# Refining a minibinder against FlhA

The target is the flagellar biosynthesis protein FlhA from Eubacteriales.

Target sequence: MLTIILIIQEGVSIRDMVTILETLADYAGIVRDPDILTEYVRQALYRTITQKFIGDNKGKVLTLDNELEKEIMDNVQQTEHGSYLSLAPEKTQRIFANLMNEIERVSSLGVTPIVLTSPVVRIYFKRLTEQIMPDLVVLSYNELDSRVEIQSLGVVSG

Starting binder: SYLAIIKKAEKAFERVIKAVQKSYKKDDGDDEKNKKALKKLIKFFRDIFREIMRKFFARIKKSDSQ

Structure prediction before any mutation:
């Protein structure tokens, strides 16, 4: 809910507003979790998301190493109330330390930090990092316009 | 035109509400839990639609004043 409202408040085109509602109409009977509905909306708004976040960065992002992506997915636990990422505290602390190091490095180069993940990992990584960095921009590959060239400036390991 | 876009948005919102209501009618769960969950989800969509309509009308007023 609030994430979709924030997208609208930050300024989207009139056509994007229709796209939001049409996407919700397509999935509202299938998905009851507002966070998952938001992921579908973000995917449908890929041009707007790409223009907003990638244009100024010239496509320069941080990525997650493959082992970290796999570990996140392997530790998602399904419950009757939804899906949750559960990691050992030591692992979480190591991820945060490695992330902070990469963020400091790219910031020193004058690049606004953006983390690019696989589509299935994005929401879990965002939830994990929100605890220490609520403003960190986390994007997924399916939220990018295919015409934009992406360059990884660094890899965050677990 | 703005009027055509507004009507398209209204039709999409009607589709959202109908889809949610239909989904909950098919659910075999607790009726009171379903009613509460339905109310919350309808509010979620209504808040989104209200914000969208507010932005539409703000843009129309801006265009008319110029």
């Amino acid at each position: 809910m609030l994430t979709i409202i924030l997208i609208i408040q930050e300024g989207v085109s009139i056509r994007d507003m229709v796209t939001i509602l049409e996407t919700l109409a397509d999935y509202a009977g299938i998905v009851r979790d507002p966070d998952i509905l938001t992921e579908y909306v973000r995917q449908a708004l890929y041009r707007t998301i790409t223009q907003k976040f990638i244009g100024d960065n010239k496509g320069k992002v941080l990525t997650l190493d493959n082992e970290l992506e796999k570990e996140i997915m392997d530790n998602v636990q399904q419950t009757e109330h939804g899906s949750y990422l559960s990691l050992a505290p030591e692992k979480t602390q190591r991820i945060f330390a490695n992330l902070m190091n990469e963020i400091e490095r790219v910031s020193s180069l004058g690049v606004t930090p953006i983390v690019l993940t696989s589509p299935v990992v994005r929401i879990y990584f965002k939830r994990l990092t929100e605890q220490i960095m609520p403003d960190l921009v986390v994007l997924s590959y399916n939220e990018l316009d295919s015409r934009v060239e992406i360059q990884s400036l660094g890899v965050v390991s677990g | 035109s703005y009027l055509a876009i507004i009507k398209k948005a209204e039709k999409a919102f009607e589709r959202v509400i109908k889809a949610v209501q239909k989904s909950y009618k098919k659910d075999d769960g607790d009726d009171e839990k379903n009613k509460k969950a339905l109310k919350k989800l309808i509010k979620f969509f209504r808040d989104i639609f209200r914000e969208i309509m507010r932005k539409f009308f703000a843009r129309i007023k801006k265009s008319d004043s110029q």

All structures and binding effects here are computed predictions rather than laboratory measurements.

## 1. Arg15Leu

Arg15, in the binder's first helix, rests on target Ala25 and forms a salt bridge with Asp26. Does Arg15Leu impair predicted binding?

Yes, and the starting sequence remains the working design. The variant has no reliable pose, but leucine's inability to pair with the aspartate is a plausible cause.

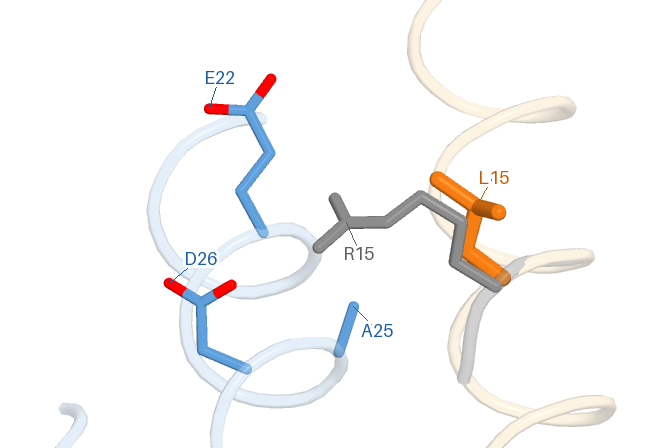
Arg15Leu near target Glu22, Ala25 and Asp26, with the old side chain gray, the new one orange and target residues blue. Only one of the repeated predictions is pictured each time, with dashes for its possible hydrogen bonds; only those that persist from model to model count as bonds in the text.

## 2. Ala12Arg and Phe44Val

Binder Ala12 touches target Leu21 and Glu22, while Phe44, in the binder's second helix, meets target Met1 and Pro34. Would Ala12Arg with Phe44Val tighten or loosen the modelled grip?

Loosen it. No dependable pose emerges. Arginine may sit poorly against the leucine, or valine may cover too little surface; either swap could be responsible.

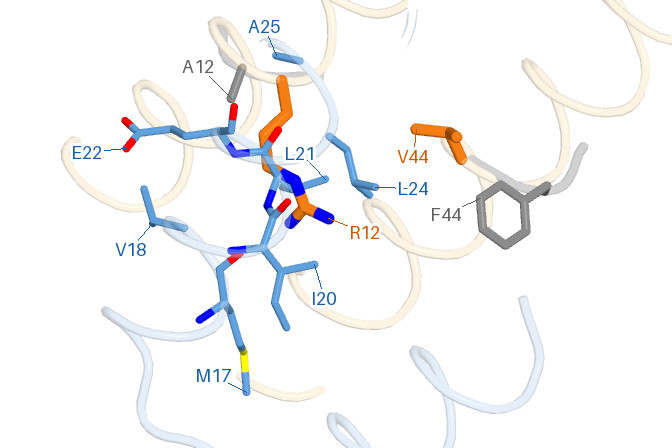
Ala12Arg and Phe44Val overlaid on the earlier pose, with target Leu21, Glu22 and their neighbours.

## 3. Ala9Asp

Ala9, in the binder's first helix, only grazes target Leu21. Is the Ala9Asp variant predicted to bind less well than the working design?

Yes, far less well. Its placement is uncertain, but burying a charge beside leucine would probably strip away water without supplying a polar partner.

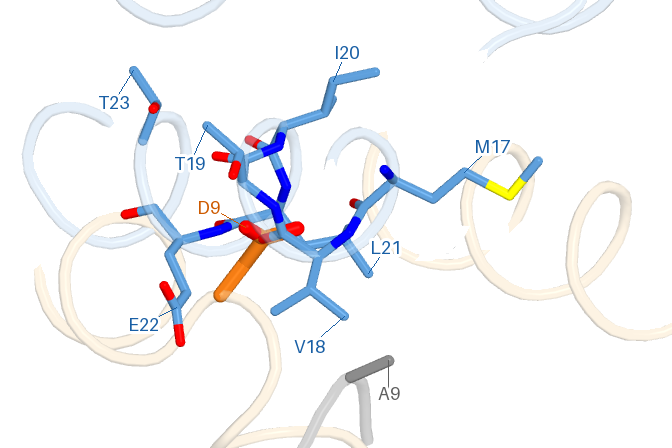
Ala9Asp overlaid on the earlier pose, near target Met17, Val18, Leu21 and Glu22.

## 4. Ile48Arg

Ile48, in the binder's second helix, nestles against target Ile4, Ile5 and Leu24. Is Ile48Arg expected to impair binding?

Yes, predicted binding suffers, and the binder cannot be placed with confidence. These hydrophobic neighbours likely offer nothing to a long, charged side chain.

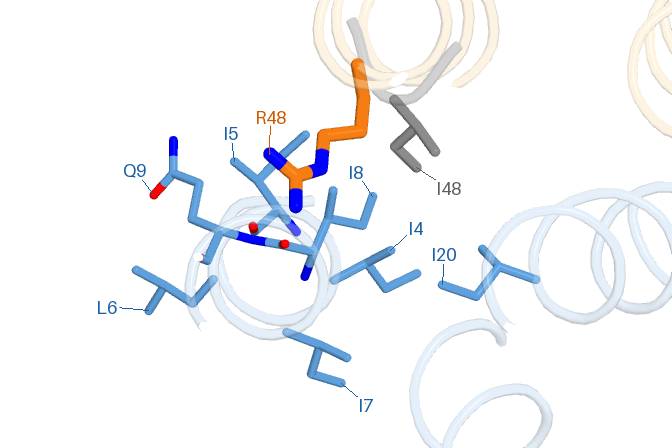
Ile48Arg overlaid on the earlier pose, near target Ile4, Ile5, Ile8 and Ile20.

## 5. Arg59Glu

Late in the binder's second helix, Arg59 touches target Ile14 and hydrogen-bonds to the backbone of Val12. Would Arg59Glu tighten or loosen the predicted grip?

Tighten it greatly, and this becomes the working design. Glutamate makes no lasting target contact, so the contacts do not explain the gain. Perhaps holding arginine here costs more than its interactions repay.

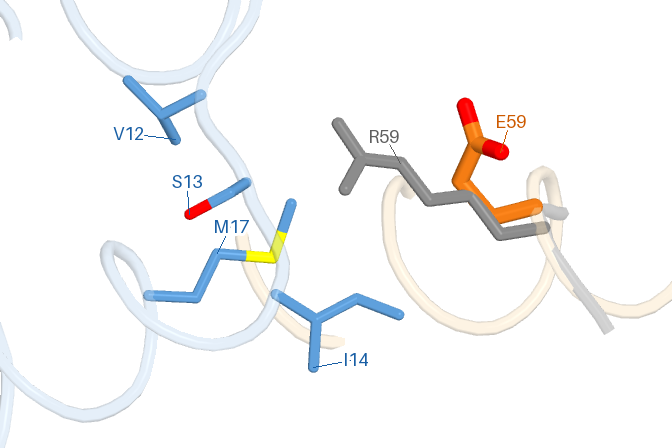
Arg59Glu beside target Val12, Ser13, Ile14 and Met17.

## 6. Glu51Ala

Glu51, in the binder's second helix, lies against target Ile5, Ile8 and Gln9. Does the Glu51Ala variant bind less well in the prediction?

Yes, less well. Alanine reaches only Ile8. Glutamate's length seems useful: even a charged residue can pack through the carbon portion of its side chain.

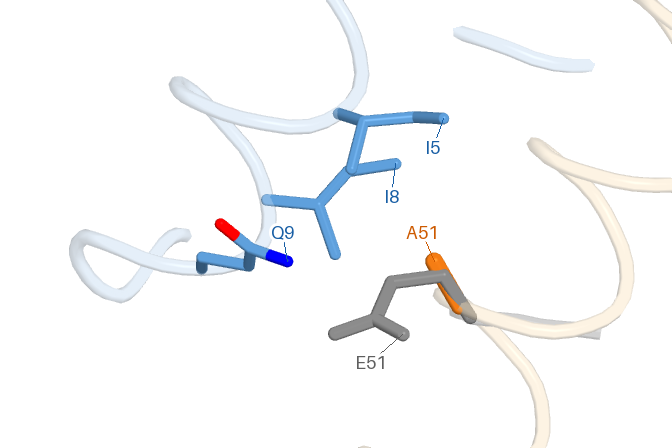
Glu51Ala beside target Ile5, Ile8 and Gln9.

## 7. Ala19Asp

Ala19, in the binder's first helix, brushes target Ala25, Ala28 and Gly29. Does Ala19Asp impair computed binding?

Yes, severely. Aspartate skims Ala25 and Gly29, and binder Val16 gains contact with target Ala28. The helices probably approach too closely here to accommodate an unpaired charge.

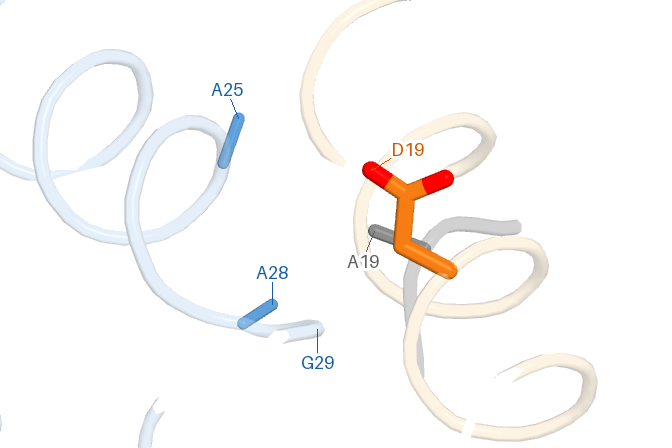
Ala19Asp opposite target Ala25, Ala28 and Gly29.

## 8. Ala12Leu and Ser23Asp

Binder Ala12 sits on target Leu21 and Glu22. Farther along the first helix, Ser23 hydrogen-bonds to target Arg32 and the backbone of Gly29. Would Ala12Leu with Ser23Asp tighten or loosen the modelled grip?

Tighten it, and both swaps join the working design. Leu12 keeps alanine's partners. Asp23 loses the hydrogen bond to Gly29 but still touches it, keeps a backbone hydrogen bond with Arg32 and forms a salt bridge to that arginine. Binder Val16 and Phe44 pick up target Ala28 and Met1, respectively, while binder Arg15 loses its salt bridge. Fuller packing, the new charge pair or both could explain the gain.

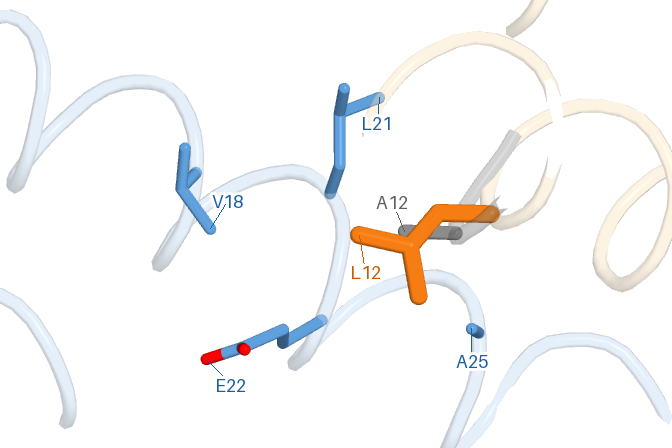
Ala12Leu among target Val18, Leu21, Glu22 and Ala25.

## 9. Lys55Glu

Lys55, in the binder's second helix, leans on target Ile8 and Met17. Is the Lys55Glu variant expected to bind less well than the working design?

Yes, it is. Glutamate keeps Ile8 but trades Met17 for Gln9, and the contacts just gained by binder Val16 and Phe44 disappear. Lysine's longer carbon chain may suit this hydrophobic patch better, though charge could also matter.

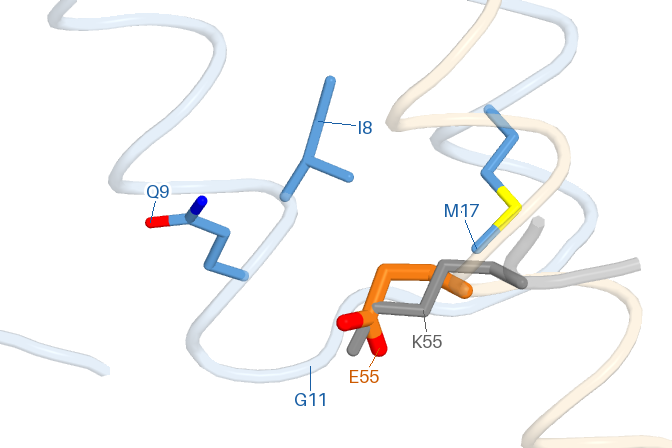
Lys55Glu near target Ile8, Gln9, Gly11 and Met17.

## 10. Ile52Phe and Lys55Gly

Binder Ile52 fits among target Ile8, Met17, Ile20 and Leu21, sharing Ile8 and Met17 with binder Lys55. Do Ile52Phe and Lys55Gly together impair predicted binding?

Yes, they do. Phe52 retains only Met17 and Leu21, and Gly55 scarcely reaches Met17. Binder Tyr2, Phe49 and Phe56 lose contacts, although Arg15 regains its salt bridge. The ring may fit poorly, or glycine may remove packing and destabilize the helix; this design cannot separate the two.

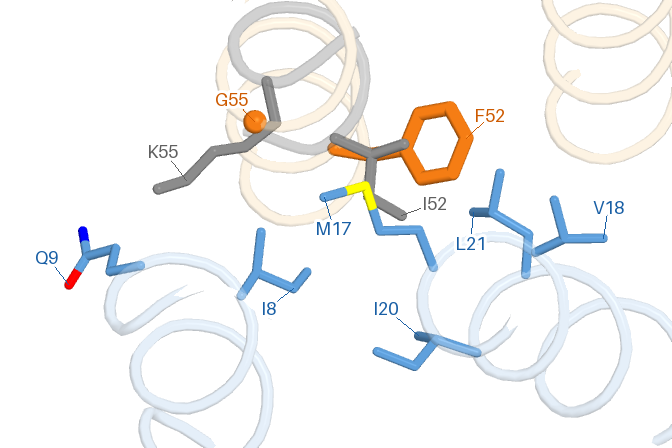
Ile52Phe and Lys55Gly near target Ile8, Met17, Ile20 and Leu21.

## 11. Glu51Ala

With Leu12 and Asp23 now in the binder, its Glu51 still touches target Ile5, Ile8 and Gln9. Would Glu51Ala tighten or loosen the computed grip in this setting?

Loosen it again. Alanine holds only Ile8, and binder Phe49 slips off target Leu21. The repeat strengthens the inference that this position needs reach.

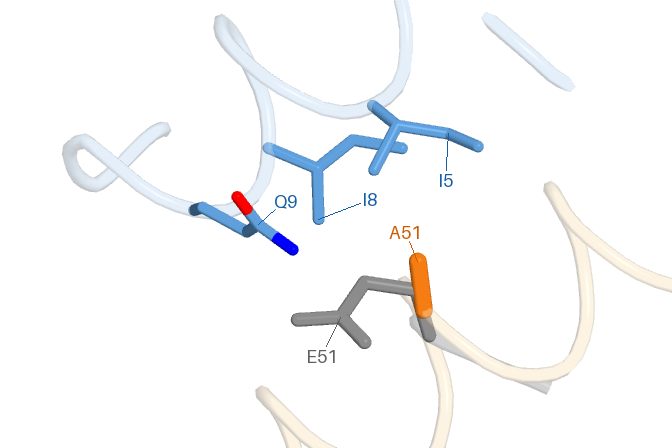
Glu51Ala facing target Ile5, Ile8 and Gln9.

## 12. Val20Leu

Val20, in the binder's first helix, rests against target Ala28. Is the Val20Leu variant predicted to bind less well?

Yes, far less well. Leucine still meets Ala28, but binder Phe44 loses target Met1 and binder Phe49 loses target Leu21. The larger side chain may disturb how the binder's helices sit together, even though the swap looks conservative.

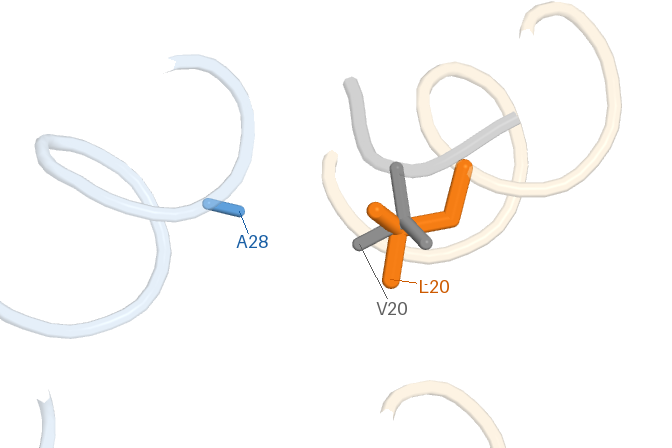
Val20Leu beside target Ala28.

## 13. Lys8Arg

Lys8, in the binder's first helix, touches target Val18 and forms a salt bridge with Glu22. Does Lys8Arg impair modelled binding?

No; it is left about intact, and the working design keeps lysine. Arginine preserves the bridge but leaves Val18, while binder Glu59 gains target Ile14 and binder Phe44 loses target Met1. Either positive side chain appears acceptable.

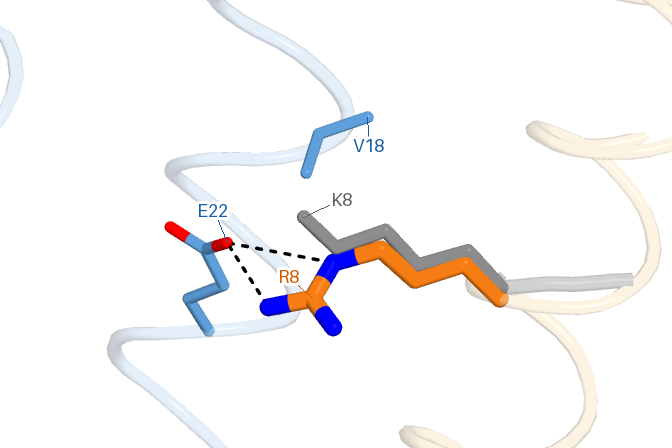
Lys8Arg near target Val18 and Glu22.

## 14. Tyr2Arg

Tyr2, at the start of the binder's first helix, lies on target Ile14. Would Tyr2Arg tighten or loosen the predicted grip?

Neither, likely, so tyrosine stays. Arginine finds no consistent partner on the target, suggesting that the tyrosine contact contributes little.

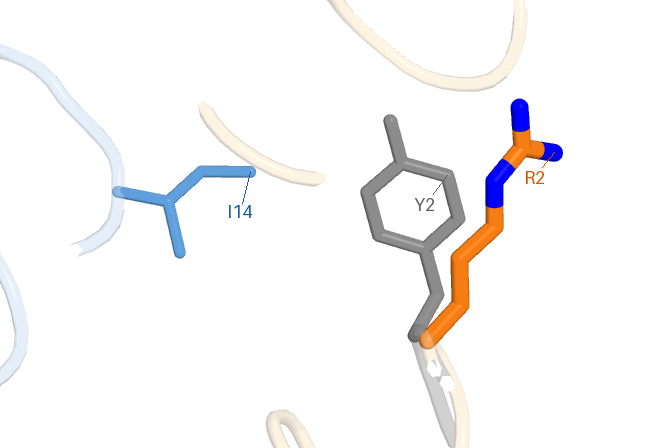
Tyr2Arg near target Ile14.

## 15. Ala9Leu

Binder Ala9 still makes only glancing contact with target Leu21. Is the Ala9Leu variant expected to bind less well than the working design?

No, it is predicted to bind better, and the swap is kept. Leucine covers target Met17, Val18 and Leu21, and binder Leu12 also reaches Val18. Binder Tyr2 and Lys8 lose their contacts, including the salt bridge. Filling this hydrophobic space apparently outweighs those losses, which also fits aspartate's poor showing here.

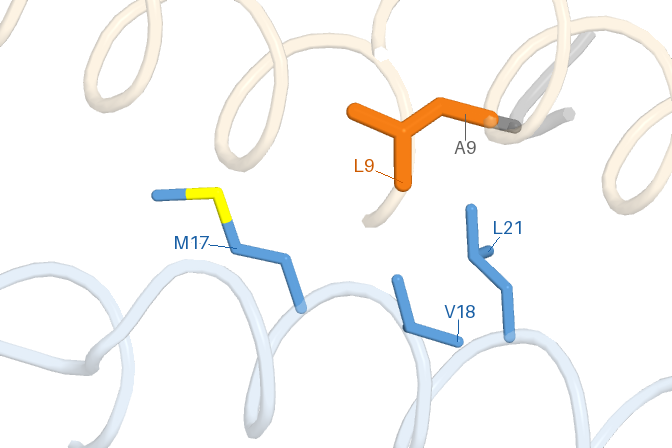
Ala9Leu against target Met17, Val18 and Leu21.

## 16. Glu59Gln

Binder Glu59 has no persistent contact with the target. Does Glu59Gln impair predicted binding?

No; it is about unchanged, and glutamate stays. Glutamine hydrogen-bonds to the backbone of target Val12, while binder Leu12 loses target Val18. Since a neutral residue does as well, the earlier gain probably came from removing arginine rather than adding negative charge.

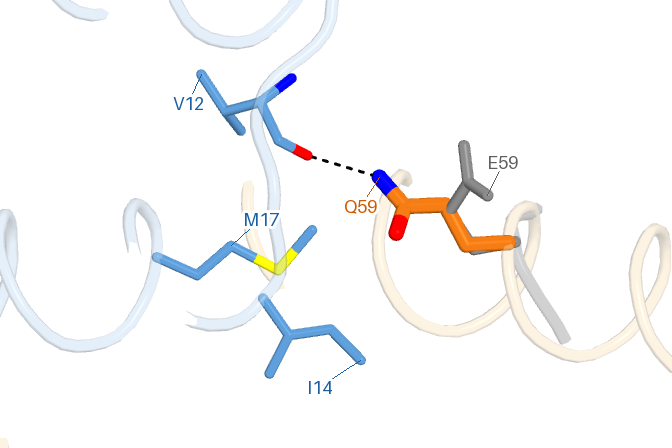
Glu59Gln near target Val12, Ile14 and Met17.

## 17. Val20Ile

In the working design, Val20 now only skims target Ala28. Would Val20Ile tighten or loosen the modelled grip?

Loosen it. Isoleucine makes fuller contact with Ala28, but binder Leu12 parts from target Val18. As with leucine, extra bulk here may compromise the fit elsewhere.

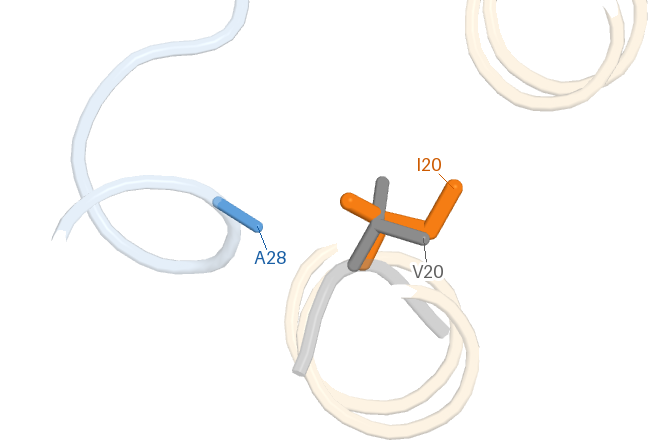
Val20Ile beside target Ala28.

## 18. Val16Ala and Lys55Glu

Binder Val16 sits against target Leu24 and Ala25. Binder Lys55 now touches target Ile8 and Gln9, hydrogen-bonding to the latter's backbone. Is the variant with Val16Ala and Lys55Glu predicted to bind less well?

Yes, far less well, with no trustworthy pose. Lys55Glu alone hurt an earlier design, and trimming valine may add a packing gap, but Val16Ala is never tried alone.

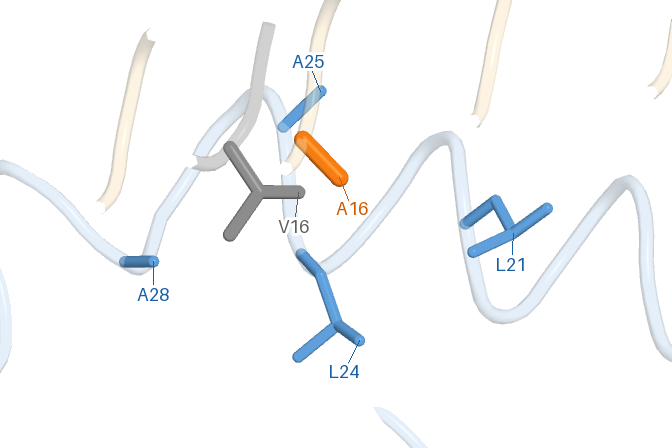
Val16Ala near target Leu21, Leu24, Ala25 and Ala28.

## What FlhA wants from a binder

The best design carries Ala9Leu, Ala12Leu, Ser23Asp and Arg59Glu. It has a confidently modelled interface and is predicted to bind far better than the start.

Final binder: SYLAIIKKLEKLFERVIKAVQKDYKKDDGDDEKNKKALKKLIKFFRDIFREIMRKFFAEIKKSDSQ

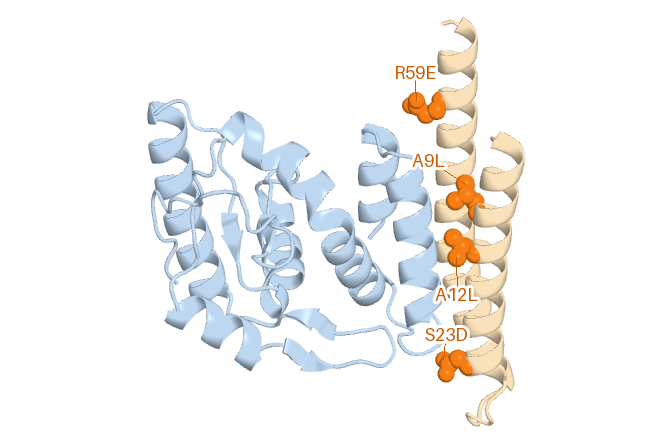
The final complex, with the target pale blue, the binder pale orange and side chains that differ from the start as orange spheres.

The predictions favor a hydrophobic face spanning both binder helices. On the first, Leu9, Leu12 and Val16 cover the target helix from Met17 to Ala25. On the second, Ile48 and Ile52 meet the patch around target Ile4, Ile8, Met17 and Leu24, flanked by binder phenylalanines 44, 45, 49 and 56, whose individual contributions are untested.

At the edges, the predictions favor the long side chains of binder Glu51 and Lys55 over target Ile8 and Gln9, and glutamate or glutamine over arginine at binder position 59. Binder Arg15 fares better than leucine. Binder Asp23 pairs with target Arg32, though its benefit is seen only alongside Leu12. Binder positions 2 and 8 tolerate arginine.

Within the binder, the predictions argue against aspartate at 9 or 19, arginine at 48, alanine at 51, glutamate at 55 and enlarging Val20. They favor added hydrophobic bulk where the target seems to leave room for it, most clearly at position 9.